# A nanobody against a dodecin domain protein

The target is a dodecin domain-containing protein from Rhodopila globiformis: MAVASVTKITAASADGFDAAVREGLERANKTLRNITGLHVMEQKASVNNGKISEYRVTMEVTFILES

The starting binder is a nanobody (VHH): DVQLVESGGGLVHPGGSLRLSCAASGRTFRIFSMGWFRQAPGKDREFVAAINLIDGETYYADSVQGRFTISRDNDKNSVYLQMNSLKPEDTAVYYCAASNNLFPEKDESEYDYWGRGTQVTVSS

Co-folded model of the target and the binder:
């Protein structure tokens, strides 16, 4: 029996929101199996001296638990 | 929802050891990480240790690295904190915390559920 489950991930990158999503997913793949999708909940950026220093995303990742 | 109950606190002399336990109950299928935070009187609550319940990766505050060990028993929905070589500055209320986030690590704001705390006192 397959069960879909959802977990939340917060990831950051200096290279943009797309990069933060990719890096977050890459890390999640090391811990979870059968990831089928993700949903970006929130995008935030840190600013220092008028320049963006960090791009941060919070996303929900859906994965399948096999039994 | 999720309830966390700590135990194992107490009074110990410097250099001694204590083992804290935290049992989770309720909707535990949504918990992916658990950890310990502590608060001394008049100070902000600070991170102590955390463990990822899926892959077992552990995180420690610098102040406890090498002295404290976090571990888990997924069958009992429990985590443990073995505290060795205790110092007076380890005196605090220790709180168990749990997270719906897969990687909350040391970030207190990413922990969603909290216990009521257990007192640890290190005194000569």
């Amino acid at each position: 029996m397959a069960v879909a489950s959802v977990t939340k991930i917060t990831a950051a990158s200096a290279d943009g929101f797309d990069a933060a999503v990719r890096e977050g997913l890459e890390r999640a793949n090391k811990t979870l199996r059968n990831i089928t999708g993700l949903h970006v909940m929130e995008q935030k950026a840190s600013v220092n001296n008028g320049k963006i220093s960090e791009y941060r995303v919070t996303m929900e990742v859906t994965f399948i638990l096999e039994s | 929802d999720v309830q966390l109950v700590e135990s194992g606190g107490g009074l110990v002399h410097p250099g001694g050891s204590l083992r804290l336990s935290c049992a989770a109950s309720g909707r535990t299928f949504r918990i992916f990480s658990m950890g310990w935070f502590r608060q001394a009187p008049g100070k902000d609550r600070e991170f102590v240790a955390a463990i990822n319940l899926i892959d077992g990766e552990t995180y420690y505050a610098d102040s406890v690295q090498g002295r404290f060990t976090i571990s888990r028993d997924n069958d009992k929905n429990s985590v443990y904190l073995q505290m060795n070589s205790l110092k007076p500055e380890d005196t605090a209320v220790y709180y168990c915390a749990a997270s719906n986030n897969l990687f909350p690590e040391k970030d207190e704001s990413e922990y969603d559920y909290w216990g009521r705390g257990t007192q640890v006192t290190v005194s000569s």

The site combines target strand residues (S5 through T10, T58 and F63), a helix face (R27, A28 and T31) and the loop residue L32. Both chains are numbered sequentially, with no antibody numbering scheme.

At the start, the binder's CDR1 rests F32 on target V6, T7 and F63. In CDR2, I54 and D55 meet target T31, and Y59 hydrogen-bonds to R27. CDR3 spans strand and helix through N100, N101, L102 and F103, while its E105 forms a salt bridge with target R27.

All structures and effects here are computed, not measured: each outcome comes from comparing predicted interfaces. Every step makes swaps in the binder, starting from the best design so far, called the template.

## The helix face and CDR3

What follows from I to L at position 54, D to E at position 55 and F to L at position 103?

Predicted affinity falls sharply, and the model cannot place the binder reliably. All three original residues touch target T31, with D55 hydrogen-bonding to it and F103 also covering R27 and A28. These swaps keep the chemical class but alter shape or reach, which may matter in a close fit. Their separate effects are unknown.

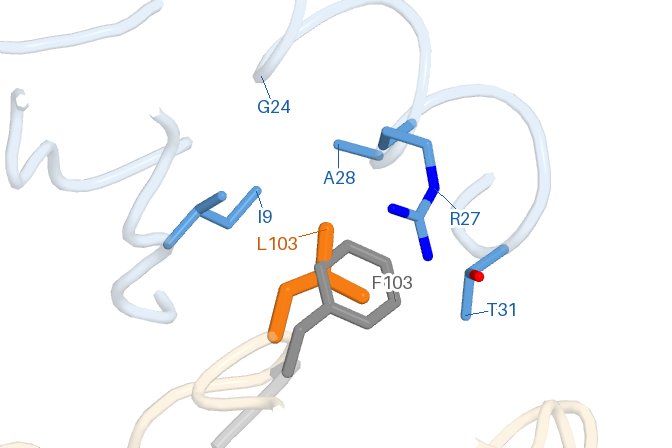
F to L at position 103 beside target R27, A28 and T31, with the old side chain gray, the new one orange and target residues blue. Each close-up shows one of several predicted models, with close polar atoms joined by dashes; the text counts only contacts that most of the models share.

How does the binder fare with N to F at position 101 and F to Y at position 103?

It is far less likely to bind, by the model, and has no dependable pose. Phenylalanine cannot make the side-chain hydrogen bonds of N101, which bonds to target T10. Tyrosine adds a hydroxyl to the ring lying against the helix. Either change could be responsible.

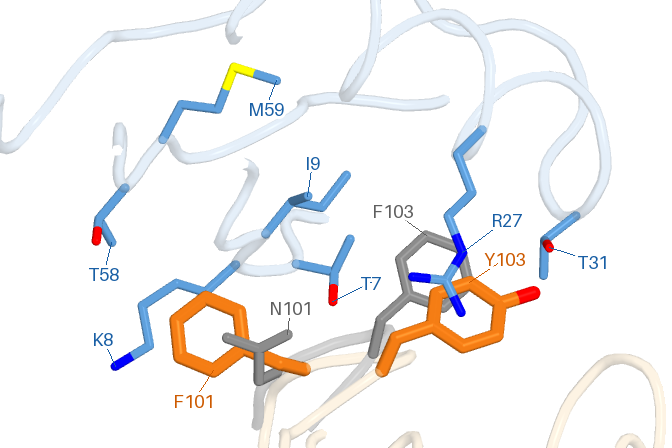
N to F at position 101 and F to Y at position 103, overlaid on the earlier pose near target K8, I9, R27 and T31.

## The strand surface and surrounding loops

What does F to A at position 32 do?

The swap is predicted to destabilize the complex, leaving the binder's placement uncertain. The F32 ring lies on target V6, T7 and F63. Alanine's methyl group probably cannot cover this largely nonpolar patch.

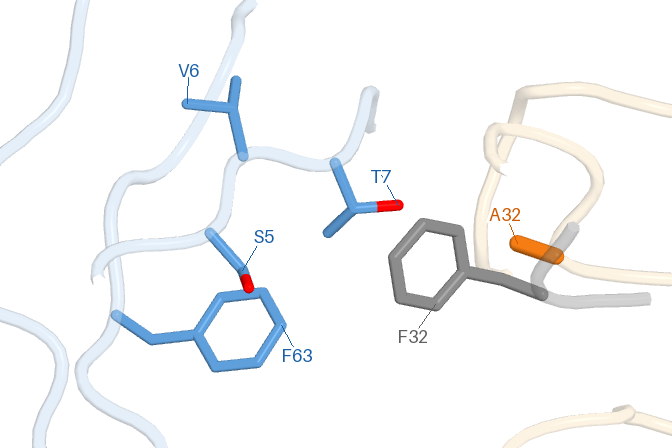
F to A at position 32, with target S5, V6, T7 and F63.

What comes of F to Y at position 29, N to S at position 52 and D to L at position 112?

Predicted affinity rises, and this becomes the template. None of the new residues keeps a steady target contact, and the old N52 and D112 only graze target T31 and K8, respectively.

The contacts shift elsewhere. Binder E57 takes over the salt bridge to target R27 from E105, and binder E110 pairs with K8. Binder N101 loses its hydrogen bond to T10, and F103 leaves A28. The benefit seems indirect and cannot be assigned to one swap.

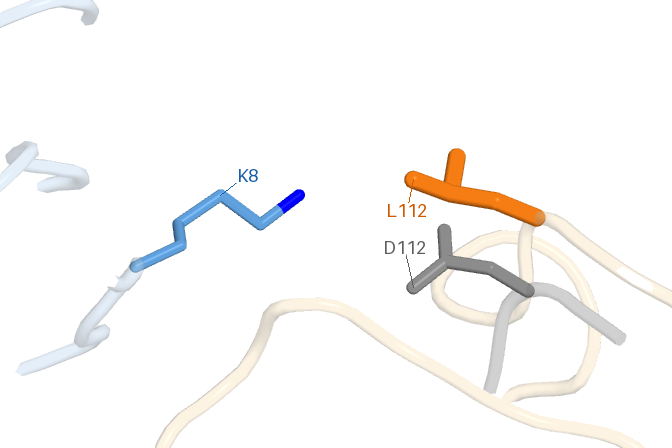
D to L at position 112, with target K8.

What happens with F to Y at position 32 and N to Y at position 101?

The pair is predicted to stabilize the complex, and both swaps enter the template. Binder Y32 keeps the phenylalanine's contacts with target V6, T7 and F63. Where N101 leans on target K8, Y101 reaches I9 and T58 as well, although binder E110 loses its salt bridge to K8. Broader coverage of the strands is a plausible reason for the gain, but neither swap is tested alone.

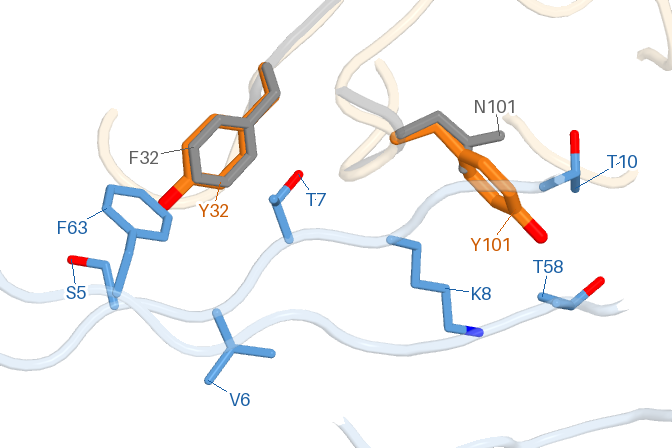
F to Y at position 32 and N to Y at position 101, with target V6, T7, K8, T58 and F63.

What is the effect of Y to M at position 32?

Predicted affinity drops steeply, and no trustworthy pose emerges. Methionine is hydrophobic, but it is flexible and has no flat face to lay on target V6, T7 and F63. Together with the alanine result, this suggests that the patch favors a ring.

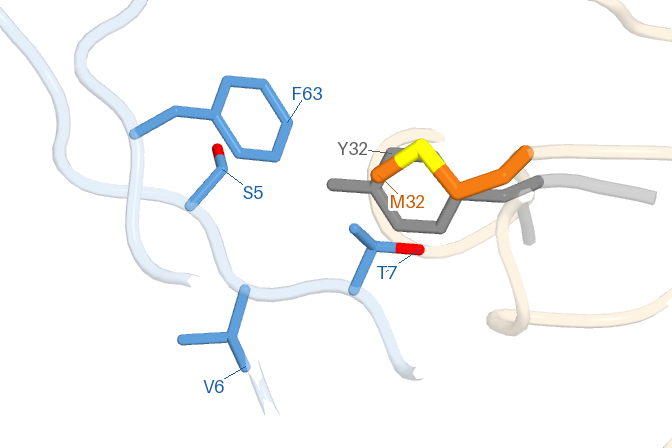
Y to M at position 32, with target S5, V6, T7 and F63.

## Where strand meets helix

How does the complex respond to D to G at position 55, L to E at position 102 and F to R at position 103?

The model predicts strong destabilization and settles on no clear arrangement. In the template, binder L102 nestles among target T7, I9, A28, T31 and L32, while F103 covers I9, R27 and T31. Charges would probably be costly on this mostly nonpolar surface, especially an arginine next to R27. Glycine also removes the side chain that bonds to T31, so there are several possible causes.

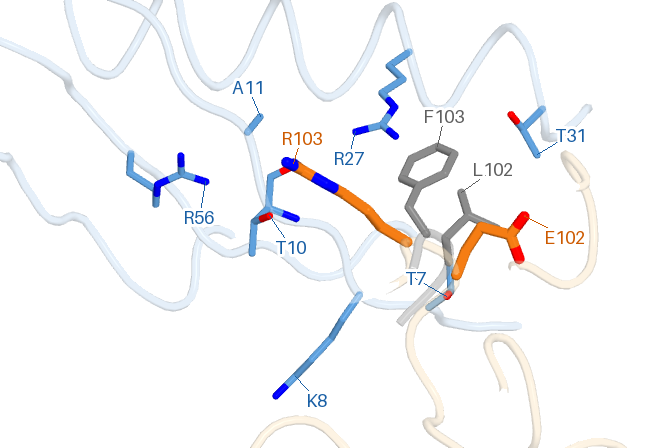
L to E at position 102 and F to R at position 103, overlaid on the earlier pose near target T7, K8, R27 and T31.

What results from Y to W at position 32 and L to H at position 102?

Binding becomes much less likely, by the model, and the pose is unresolved. Tryptophan remains aromatic but may be too bulky for the patch at target V6 and F63. Histidine brings a polar ring to the leucine's place beside target I9 and L32. With both changed, tryptophan's own effect stays open.

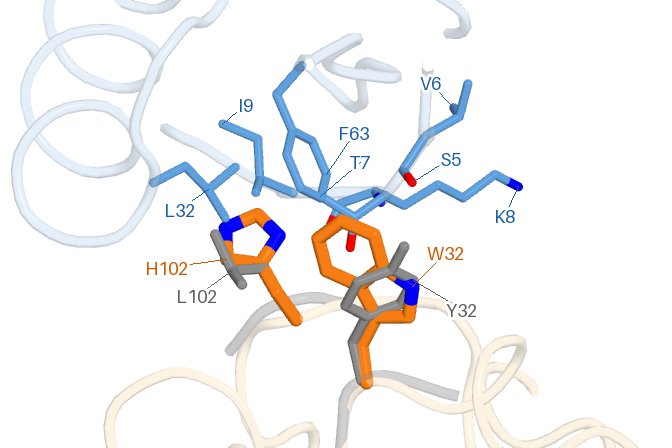
Y to W at position 32 and L to H at position 102, overlaid on the earlier pose near target V6, I9, L32 and F63.

## CDR3 along the strand, with its neighbors

Where do Y to N at position 101 and L to D at position 112 lead?

These returns to the starting residues bring a large fall in predicted affinity. Binder N101 hydrogen-bonds to target K8 in place of the tyrosine's packing on K8, I9 and T58. Position 112 has no lasting contact either way.

Binder Y59 gains a hydrogen bond to R27, and N100 gains one to the K8 backbone, but Y32 slips off V6 and F103 off T31. The new polar contacts apparently do not make up for the lost packing.

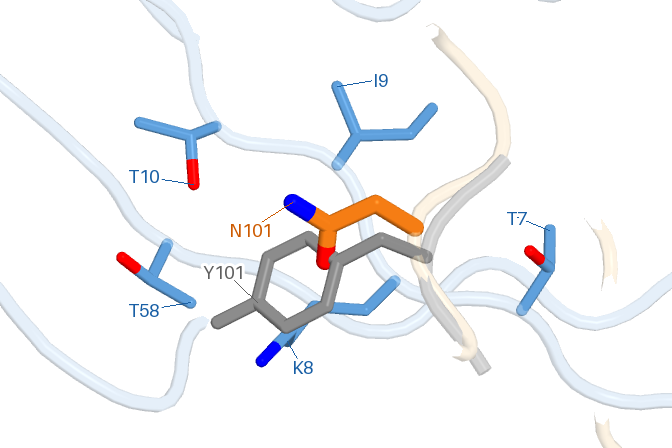
Y to N at position 101, with target K8, I9, T10 and T58.

What about Y to L at position 32, Y to V at position 101 and F to D at position 103?

Predicted affinity falls a long way, with no reliable docking. The swaps strip rings from the target's V6 and F63 patch, its K8 and T58 surface, and its helix. Leucine and valine offer less area, and aspartate, though it could in principle pair with R27, is a poor partner for I9. The individual costs cannot be separated.

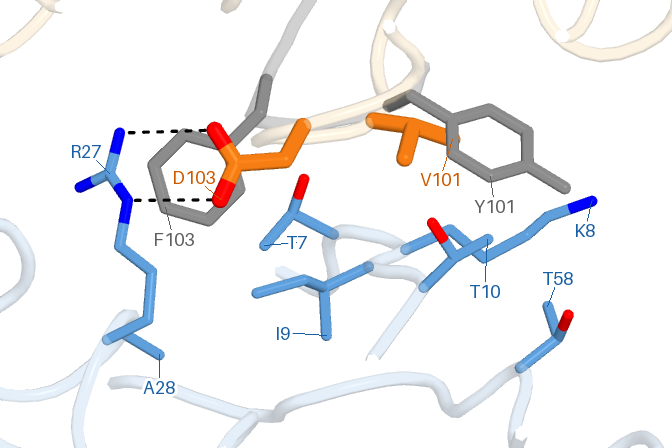
Y to V at position 101 and F to D at position 103, with target K8, I9, R27 and T58.

What do E to W at position 57 and N to T at position 100 bring?

They are predicted to destabilize the complex greatly, and the binder's position becomes doubtful. Tryptophan cannot keep the salt bridge from E57 to target R27. Binder N100 makes backbone hydrogen bonds with target T7 and K8, and threonine's branch near the main chain might disturb that alignment.

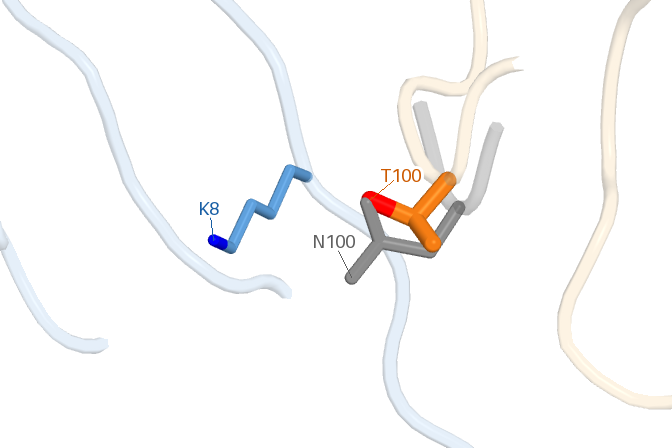
N to T at position 100, with target K8.

How do Y to L at position 32, Y to F at position 101 and L to F at position 102 play out?

The variant is far less likely to bind, by the model, which finds no convincing pose. Position 32 loses its ring over target V6 and F63, position 101 loses only a hydroxyl, and position 102 must fit a larger group between strand and helix. Crowding there is plausible, though the swaps are confounded.

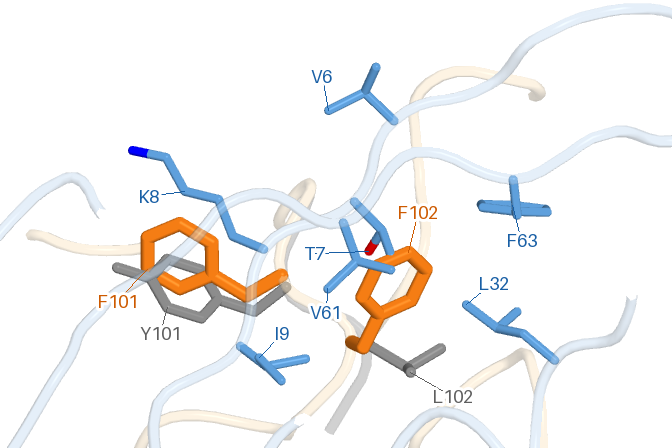
Y to F at position 101 and L to F at position 102, overlaid on the earlier pose near target T7, K8, I9 and L32.

What is the outcome of Y to P at position 32, Y to N at position 101 and E to D at position 110?

Predicted affinity declines sharply, and the pose is uncertain. Both tyrosines lose their rings against the target strands, and proline may also bend CDR1. Binder E110 has no steady contact in the template, so the lost rings are the likelier explanation.

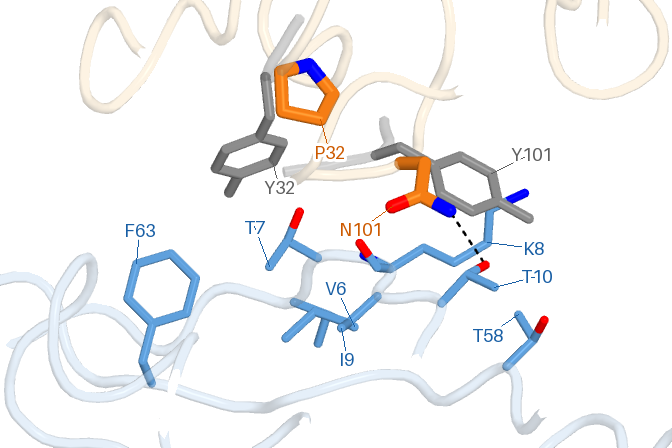
Y to P at position 32 and Y to N at position 101, with target V6, K8, I9, T58 and F63.

## Around the target's threonines

What does D to T at position 55 change?

Predicted affinity falls. The threonine still touches target T31 but lacks the aspartate's hydrogen bond, and binder I54, L102 and F103 all lose contact with T31 too. That bond may hold the neighboring side chains against the helix.

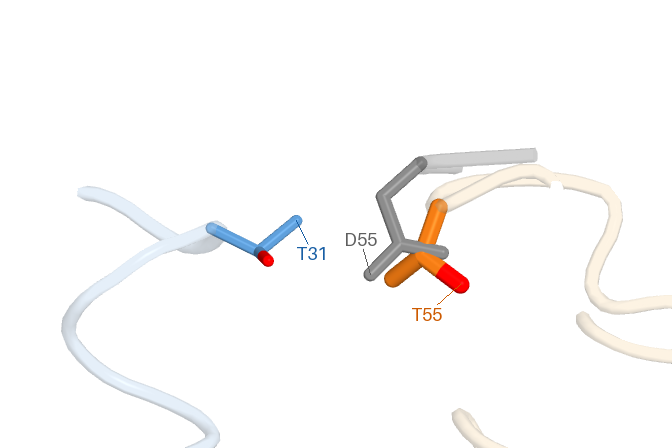
D to T at position 55, with target T31.

How does E to Q at position 105 fare?

The binder is more likely to bind, by the model, and the swap joins the template. Both residues merely brush target T10, so the contacts do not explain the gain. The glutamate has already lost its salt bridge to R27, and shedding an unpaired charge near the interface may help.

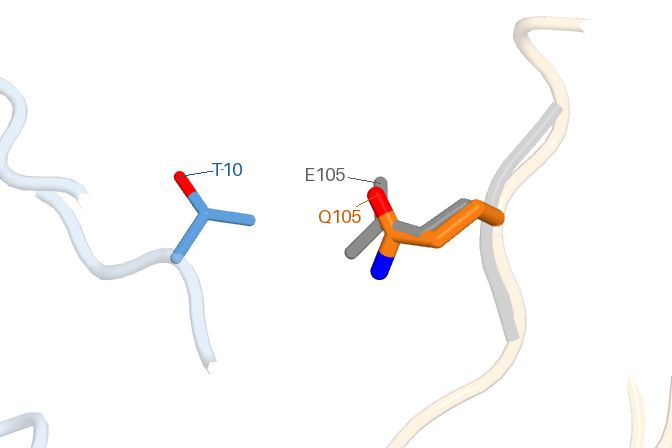
E to Q at position 105, with target T10.

What follows from D to N at position 55, L to V at position 102 and F to Y at position 103?

Together they are predicted to destabilize the complex severely, leaving no well-defined pose. Asparagine removes the charge from the group bonding to target T31, valine reaches less far toward A28 and L32, and tyrosine adds a hydroxyl near the helix. Each change is modest, but any could upset a snug fit.

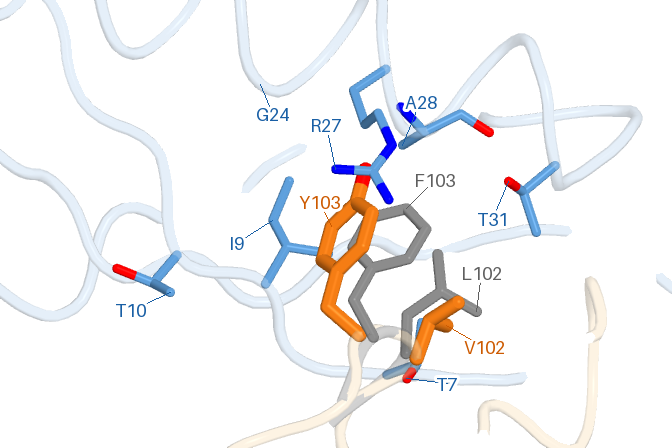
L to V at position 102 and F to Y at position 103, overlaid on the earlier pose near target I9, R27, A28 and T31.

What happens with Y to P at position 101?

Predicted affinity plunges, and the model cannot seat the binder with confidence. The ring that covers target K8, I9 and T58 is gone. Proline also constrains the main chain between binder N100 and L102, probably disrupting their backbone hydrogen bonds with the target strand.

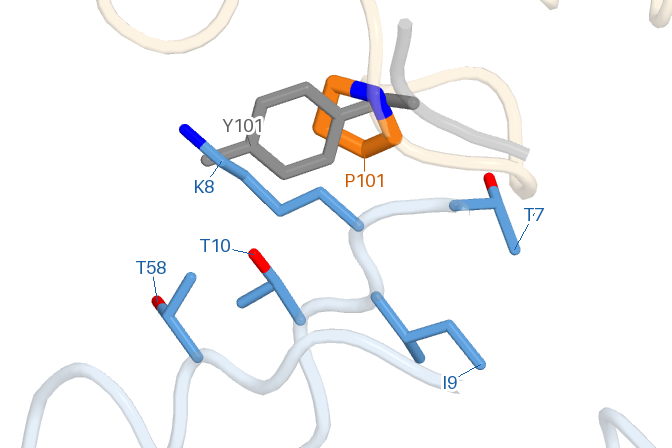
Y to P at position 101, with target K8, I9, T10 and T58.

## What the target wants

The best design overall is the template with Q105: DVQLVESGGGLVHPGGSLRLSCAASGRTYRIYSMGWFRQAPGKDREFVAAISLIDGETYYADSVQGRFTISRDNDKNSVYLQMNSLKPEDTAVYYCAASNYLFPQKDESEYLYWGRGTQVTVSS

It carries Y29, Y32, S52, Y101, Q105 and L112. Its modelled interface is confident, and its predicted affinity is far above the start's.

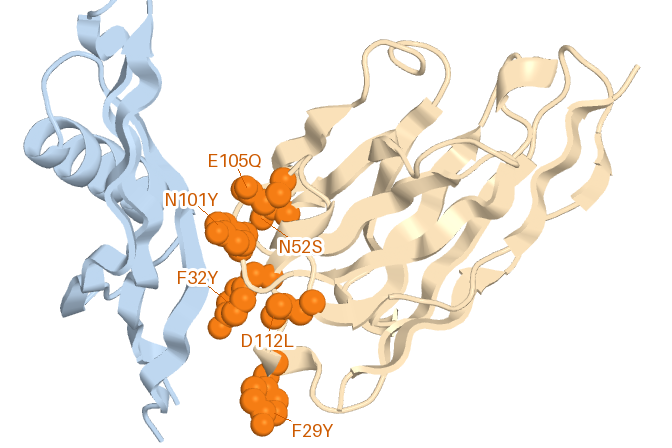
The final complex, with the target pale blue, the binder pale orange and side chains that differ from the start as orange spheres.

The predictions favor a CDR3 whose backbone pairs with target T7 and K8 through positions 100 and 102. Its side chains are best kept as a tyrosine at 101 over K8, I9 and T58, a leucine at 102 between strand and helix, and a phenylalanine at 103 against I9, R27 and T31. The evidence for 102 and 103 comes only from combined swaps.

Outside CDR3, the model favors tyrosine or phenylalanine at binder position 32, over target V6, T7 and F63. On the helix, it favors I54 and a hydrogen-bonding D55 at target T31, with E57 pairing with R27. At the rim, neutral glutamine at 105 is preferred to glutamate.

The predictions argue against alanine or methionine at 32, threonine at 55 and proline at 101. Less directly, they also discourage charges or changes of size at 102 and 103, and trading aromatic packing for extra hydrogen bonds.